# Refining an antibody Fv against a DUF86 protein from Devosia

The binder covers a mostly helical surface of a DUF86 domain-containing protein from an unclassified Devosia. Two helical stretches and an adjoining loop present small nonpolar side chains and aromatic rings, interspersed with charged groups. Structures and outcomes alike are computer predictions, with no assay behind any of them.

Target sequence: MIDERLAVYLDVMKDASAHAMAFVEGLSKDEFLRDEKTKAAVAMCFIRIGEGTARIEQRLPDFIAGHPDWPWNEIRAMRNRSAHDYEQLNFDTIWVTLHTSVPRLYALIDALGPLDPRDHSGS

Starting Fv: VH: QVQLQQSGAELVKPGASVKLSCTPSGFSSKLFVAQWVKQRPEQGLEWIGRISPLIDDAKYDPKFQGKATITADTSSNTAYLQLSSLTSEDTAVYYCASRDYYPFLGGALAYWGQGTTVTVSS VL: DIEMTQSPSSLGVSVGEKVTMSCKSSQNLSDSSDGKNYLAWYQQKPGQSPKLLIYWASTRDSGVPDRFTGTGSGTDFTLTISSVKAEDLAVYYCQQNYGGPLTFGAGTKLELK

In silico complex, binder last:
Amino acid sequence: MIDERLAVYLDVMKDASAHAMAFVEGLSKDEFLRDEKTKAAVAMCFIRIGEGTARIEQRLPDFIAGHPDWPWNEIRAMRNRSAHDYEQLNFDTIWVTLHTSVPRLYALIDALGPLDPRDHSGS
Amino acid sequence: QVQLQQSGAELVKPGASVKLSCTPSGFSSKLFVAQWVKQRPEQGLEWIGRISPLIDDAKYDPKFQGKATITADTSSNTAYLQLSSLTSEDTAVYYCASRDYYPFLGGALAYWGQGTTVTVSS
Amino acid sequence: DIEMTQSPSSLGVSVGEKVTMSCKSSQNLSDSSDGKNYLAWYQQKPGQSPKLLIYWASTRDSGVPDRFTGTGSGTDFTLTISSVKAEDLAVYYCQQNYGGPLTFGAGTKLELK
């Protein structure tokens, strides 16, 4: 059974991870770097991932402590940059993150199973 | 274990349309990107296009513009390939394929459906 | 589109032989940020779907025997089978994942002499 707040935060992070990957599907790195609309969309996805993580850290720190193998440090780095210095974002680093930590985060959340508490309720 | 299940064989007349389907199992529904590949009898592989069902984003090889329409149903996570105005040149096996989302394998197509044979005969 | 050229179109071989086949692209398939070559090799046996053998030009997919070796970079790539087995008789396709429409080579058919 997953805490209802945790389920909401993880679902937002999972959805944002999926969208970030979908937005860059089929692009080369050079195509991504020239695509201002896609870069903005990906940056927003990173903000959503970071907000979910910040809420887990604040409200459910035992989850963080229980999952030390999750890429928390890379997620914190993404959040901090996105929240404070959009015009200074390093899109080379974001490109690497899109193909490493983002898919990994999605896979880790997906491995927890159904996140919606209503999916577990019998009637 | 990921599997891509394709719809059954089609025998159709020239000028008709046909709609093929591809449904993944063992795959997260949000990450399925369906690639469609044509193979004429004893010929090579031709990429038709792809769809990202999550954002309903389809891309095509220009050679298939006007012939192929790729759609998806996000609720069932099913991708579709519709072929219109069929001719004998459309007789082929049509494959659905997808990459692994993690780890990233350079976009290589790790998963292939069994193929759907479309036969256009007068 | 990035054009992929495979040669030869067919090869006659005996079991136990070493074979080599070529794939050339019209554009450089390497990415400066990761140094990876976006080239895959597939095996297709008669009546079967293609099966991924090699990605990133030289990395074998899980379960692929080590007699299959991919080499090359940039625009020139090679698939080598160090000692052919009867089960290796198939058509081999290269495919670029670098950009634009995905494109395949025309294939190299491996047959018994």

Residues are numbered sequentially along each chain, not by an antibody scheme. Binder residues carry a VH or VL label, and unlabelled residues belong to the target. At the start, VH makes most of the contacts: CDR-H1 reaches D15, M21 and Y106, CDR-H2 covers A18, H19, A22 and F23, and CDR-H3 lies against H99, P103, R104 and A107. VH V33, R50 and R99 surround the target's E25. Each trial is compared with the baseline, the best design so far.

Trial 1. VH P103G replaces a CDR-H3 proline that has no steady contact with the target. Predicted affinity decreases sharply, and the baseline stands. The variant cannot be confidently placed on the target. Proline restricts the backbone while glycine frees it, so this proline may hold the loop in the shape its aromatic neighbours need.

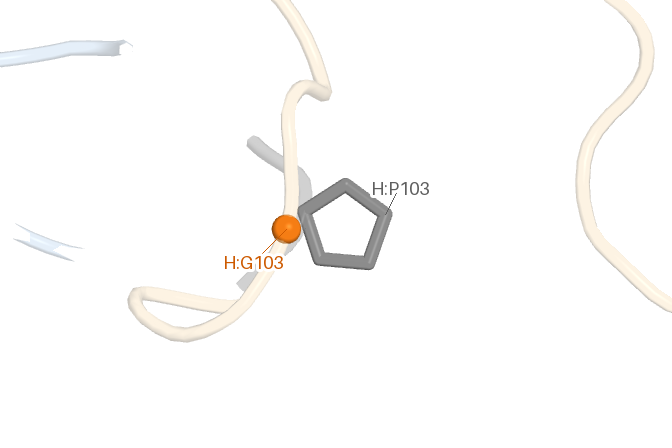
VH P103G, with no target residue near enough to draw; close-ups show the old side chain in gray, the new one in orange and target residues in blue. The close-ups each come from a single predicted structure, whose polar contacts are dashed; some don't hold up in repeat predictions, and the text doesn't count them.

Trial 2. VH S28R and VH R50Y come together. The CDR-H1 serine packs against Y106 and hydrogen-bonds to it, while the CDR-H2 arginine lies against E25 and hydrogen-bonds to its backbone. The modelled interaction gets much weaker, and both swaps are dropped. No reliable binding arrangement emerges. Crowding near Y106 and losing a positive charge beside E25 are both plausible causes, which this trial cannot separate.

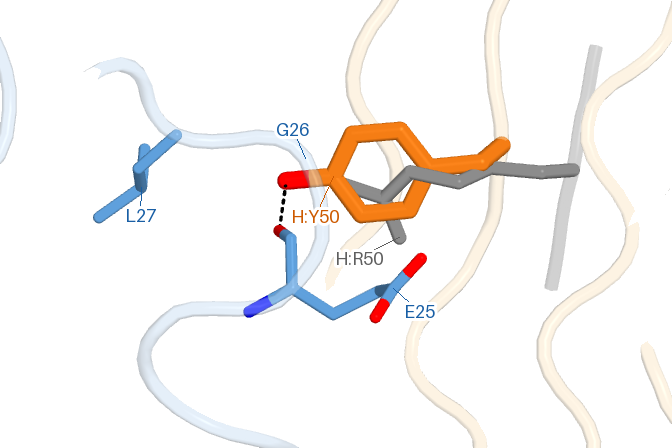
VH R50Y with target residues E25, G26 and L27.

Trial 3. VH L105F in CDR-H3 is paired with VL D34I in CDR-L1. Neither original residue touches the target consistently. Predicted binding is improved, and the pair enters the baseline. VH F105 still makes no steady contact, but VL I34 packs against V96 and H99. VL D31 also gains a hydrogen bond to W95, and VL Y98 gains a backbone hydrogen bond with the target's S28. Isoleucine probably suits this largely nonpolar patch better than a charged aspartate, although neither swap can be credited alone.

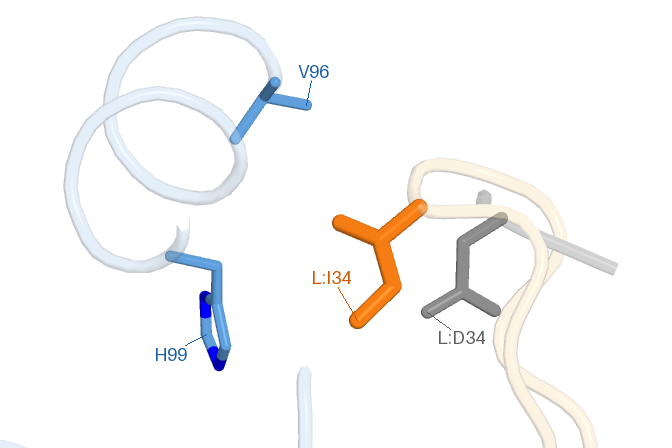
VL D34I with target residues V96 and H99.

Trial 4. VH K30N removes a CDR-H1 lysine that forms a salt bridge with D15 and rests against A18 and Y106. Predicted binding is essentially unchanged, so the lysine stays. The shorter asparagine only grazes those residues, and VH S28 stops packing against Y106. The salt bridge appears to add little, perhaps because water competes for both charges.

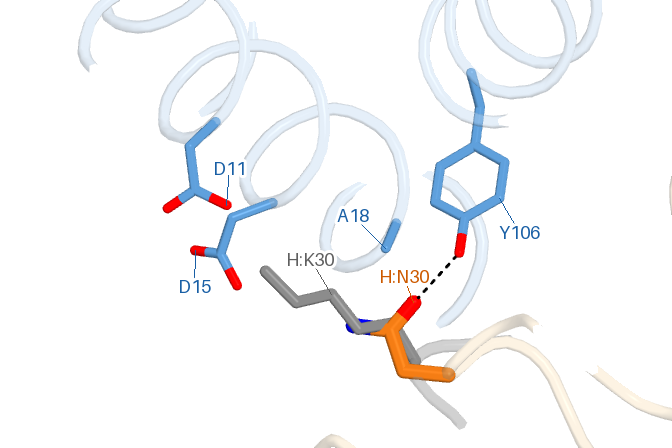
VH K30N with target residues D11, D15, A18 and Y106.

Trial 5. VH Y101W enlarges a CDR-H3 ring that packs against Y106 and A107 and hydrogen-bonds to D110. Predicted affinity holds about level, and the swap is set aside. The tryptophan lies against M21 and E25 instead, while VH Y102 loses touch with P103 and R104. The new packing may simply offset what is lost.

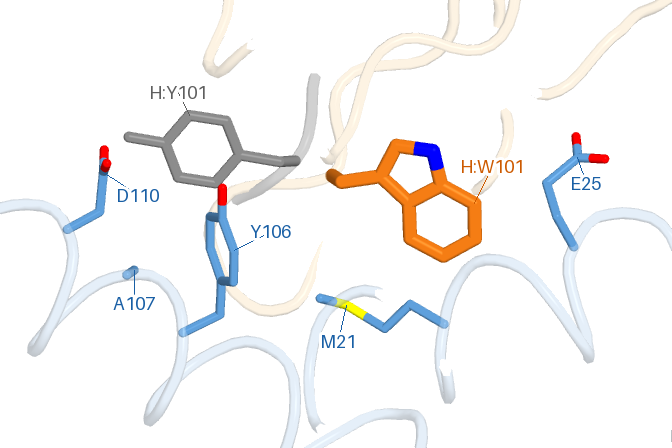
VH Y101W with target residues M21, E25, Y106, A107 and D110.

Trial 6. VH D100H changes a CDR-H3 aspartate with no lasting target contact. Predicted affinity increases, and the histidine joins the baseline. It makes no steady contact either; meanwhile, VL I34 loses V96, and VL Y98 loses its backbone hydrogen bond with the target's S28. The contacts do not explain the gain. Removing a negative charge near an acidic surface could help, as could a change in loop shape.

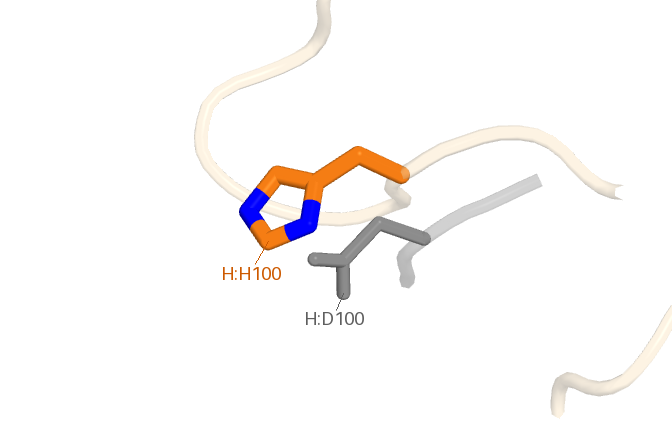
VH D100H, with no target residue near enough to draw.

Trial 7. VH R99S removes the CDR-H3 salt bridge to E25, while VL Y98L replaces a CDR-L3 ring resting on the target's S28. Predicted affinity is lower, and the baseline is retained. The serine has no steady partner, whereas the leucine keeps the packing and adds a backbone hydrogen bond with the same target serine. E25 picks up a salt bridge from VH R50 and a hydrogen bond from VH Q35. VH Y101 gains M21, but VH S28, K30 and Y101 all stop packing against Y106. The interface seems to rearrange around E25 at the expense of Y106.

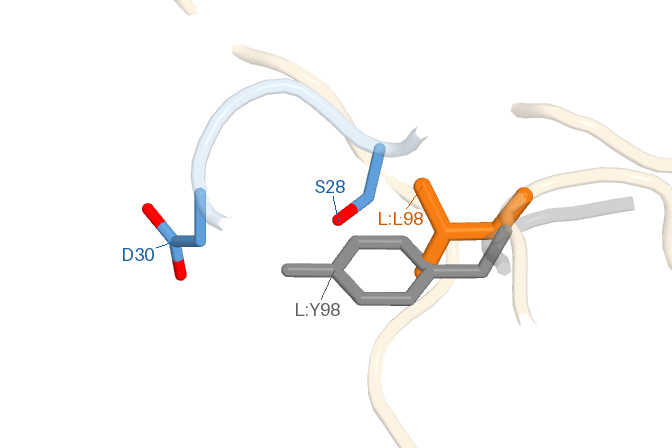
VL Y98L with target residues S28 and D30.

Trial 8. VH S28N alters the serine that packs against Y106 and hydrogen-bonds to it. The modelled interaction is about as strong as before, so the serine remains. Asparagine preserves both interactions and adds a hydrogen bond to D110. That extra bond may merely replace one with water, leaving either small polar residue adequate.

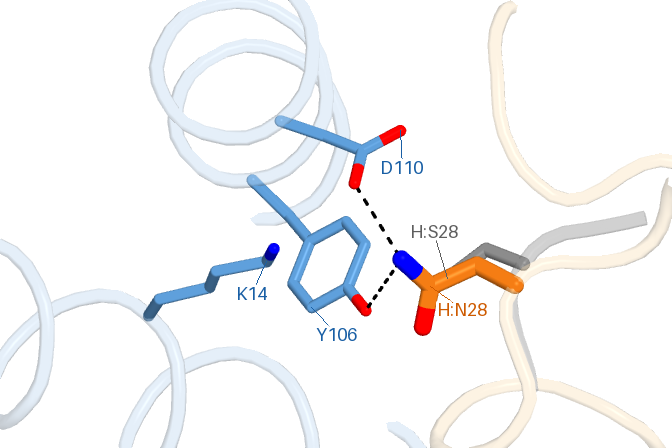
VH S28N with target residues K14, Y106 and D110.

Trial 9. VL Y98L now appears alone, replacing the tyrosine that lies against the target's S28. Predicted binding is effectively unchanged, and the swap is not kept. Leucine again supplies both packing and a backbone hydrogen bond, so the ring seems dispensable. This points to VH R99S as the likely source of the decline in trial 7.

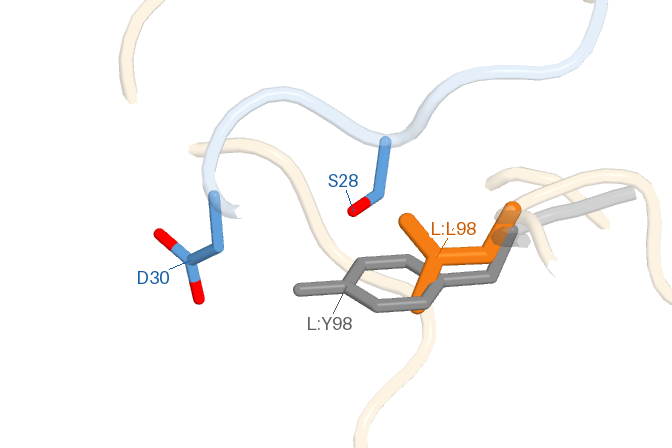
VL Y98L with target residues S28 and D30.

Trial 10. VH Y102R replaces the CDR-H3 ring lying across P103, R104 and A107. Predicted binding is reduced, and the tyrosine stays. The arginine leaves that patch for a salt bridge with D110. Other contacts shift too: VH F104 gains P103, for example, while VH S28 loses its hold on Y106. A flexible, charged side chain probably covers this helix less well than a ring, and the neighbouring R104 may repel it.

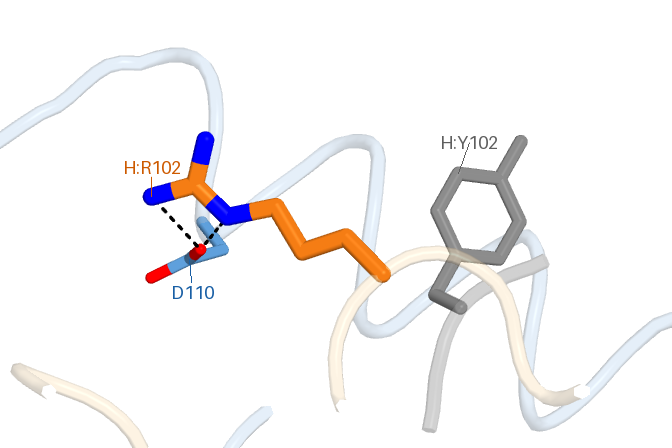
VH Y102R with target residue D110, the old binder laid onto the new pose.

Trial 11. VH K30L and VH L54R exchange the kinds of side chain at two sites. The lysine pairs with D15 and touches A18 and Y106, and the CDR-H2 leucine packs against A18 and H19. Predicted affinity is far lower, and neither swap is carried forward. VH L30 contacts K14, A18 and Y106, while VH R54 takes over the D15 salt bridge and keeps H19 but loses A18. Since trial 4 tolerates losing the lysine, a charge in place of leucine's nonpolar packing is a reasonable suspect, though the swaps are not tested separately.

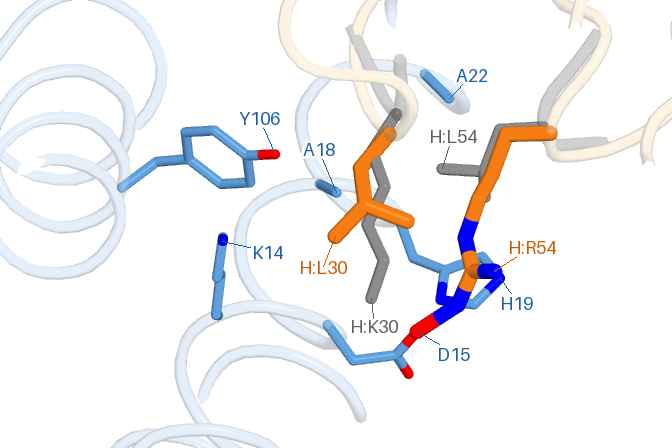
VH K30L and VH L54R with target residues K14, D15, A18, H19, A22 and Y106.

Trial 12. VH Y101Q takes away the ring that rests on Y106 and A107. Predicted affinity shows no clear change, leaving the baseline in place. Glutamine only brushes D110, and VH Y102 loses P103 and R104. However, VH P103 now packs against M21 and VH R99 against E25, suggesting that the loop can settle differently and compensate.

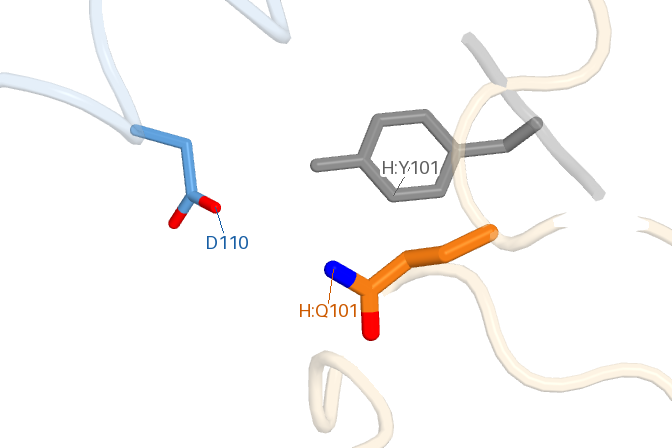
VH Y101Q with target residue D110, the old binder laid onto the new pose.

Trial 13. VH S52T adds a methyl group to a CDR-H2 serine that only just reaches A22. The modelled interaction gets stronger, and this becomes the baseline. Threonine packs against A22, probably filling a small gap beside the alanine while retaining a hydroxyl group.

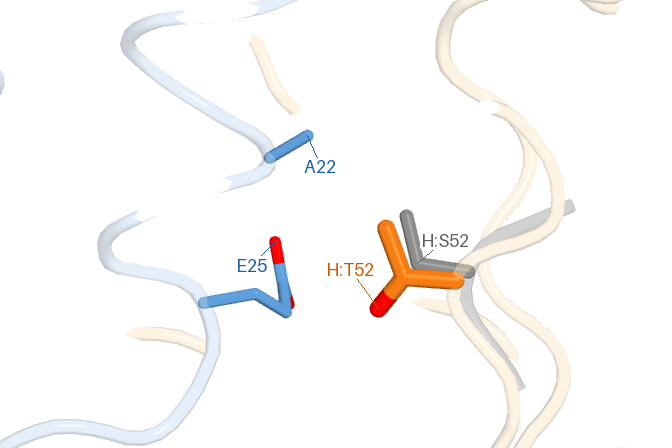
VH S52T with target residues A22 and E25.

Trial 14. VL Y38V shrinks a CDR-L1 tyrosine that lightly touches W95. Predicted binding stays much the same, and the swap is left out. Valine makes no steady contact, so the original glancing contact probably contributes little.

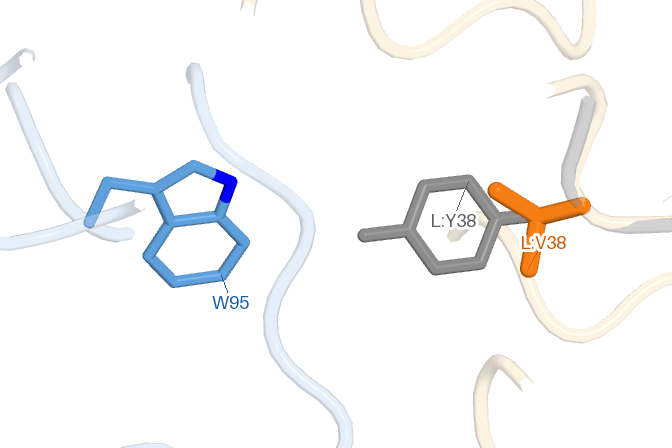
VL Y38V with target residue W95.

Trial 15. VH Y101F removes the hydroxyl from the ring against Y106 and A107. Predicted affinity is again about the same, and the tyrosine is retained. Phenylalanine has no consistent target contact. VH R99 gains packing on E25 and VL I34 shifts from W95 to V96, while VH S28 and Y102 lose some packing. Together with the tryptophan and glutamine results, this suggests a tolerant position.

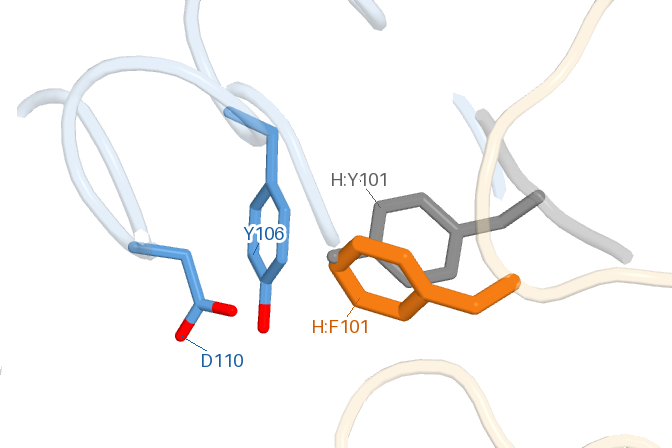
VH Y101F with target residues Y106 and D110, the old binder laid onto the new pose.

The best design is the baseline from trial 13, carrying VH S52T, VH D100H, VH L105F and VL D34I. Its predicted affinity is far higher than that of the starting Fv, and its interface is modelled with confidence.

Final Fv: VH: QVQLQQSGAELVKPGASVKLSCTPSGFSSKLFVAQWVKQRPEQGLEWIGRITPLIDDAKYDPKFQGKATITADTSSNTAYLQLSSLTSEDTAVYYCASRHYYPFFGGALAYWGQGTTVTVSS VL: DIEMTQSPSSLGVSVGEKVTMSCKSSQNLSDSSIGKNYLAWYQQKPGQSPKLLIYWASTRDSGVPDRFTGTGSGTDFTLTISSVKAEDLAVYYCQQNYGGPLTFGAGTKLELK

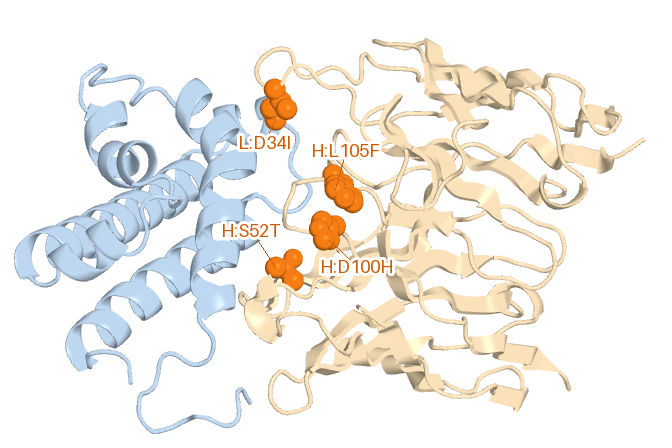
The whole final complex, with the target in pale blue, the binder in pale orange and side chains that differ from the start as orange spheres.

For this target, the predictions favor close, largely nonpolar coverage of the helices: threonine at VH 52 against A22, leucine at VH 54 over A18 and H19, and tyrosine at VH 102 across P103, R104 and A107. VH L31, I55 and F104 extend that coverage but are untested. E25 appears best served by keeping the arginines at VH 50 and 99, and Y106 accepts a small polar neighbour at VH 28, though the evidence for the arginines comes from paired swaps. Isoleucine at VL 34, beside W95 and H99, is favored in combination with phenylalanine at VH 105.

Within CDR-H3, the predictions also favor histidine over aspartate at VH 100 and proline over glycine at VH 103, although neither steadily touches the target. VH 101, VL 38 and VL 98 tolerate the alternatives tried, and VH 30 accepts asparagine. The changes to avoid are those likely to loosen CDR-H3, strip positive charge from around E25, or trade packing on the helices for a salt bridge to D15 or D110.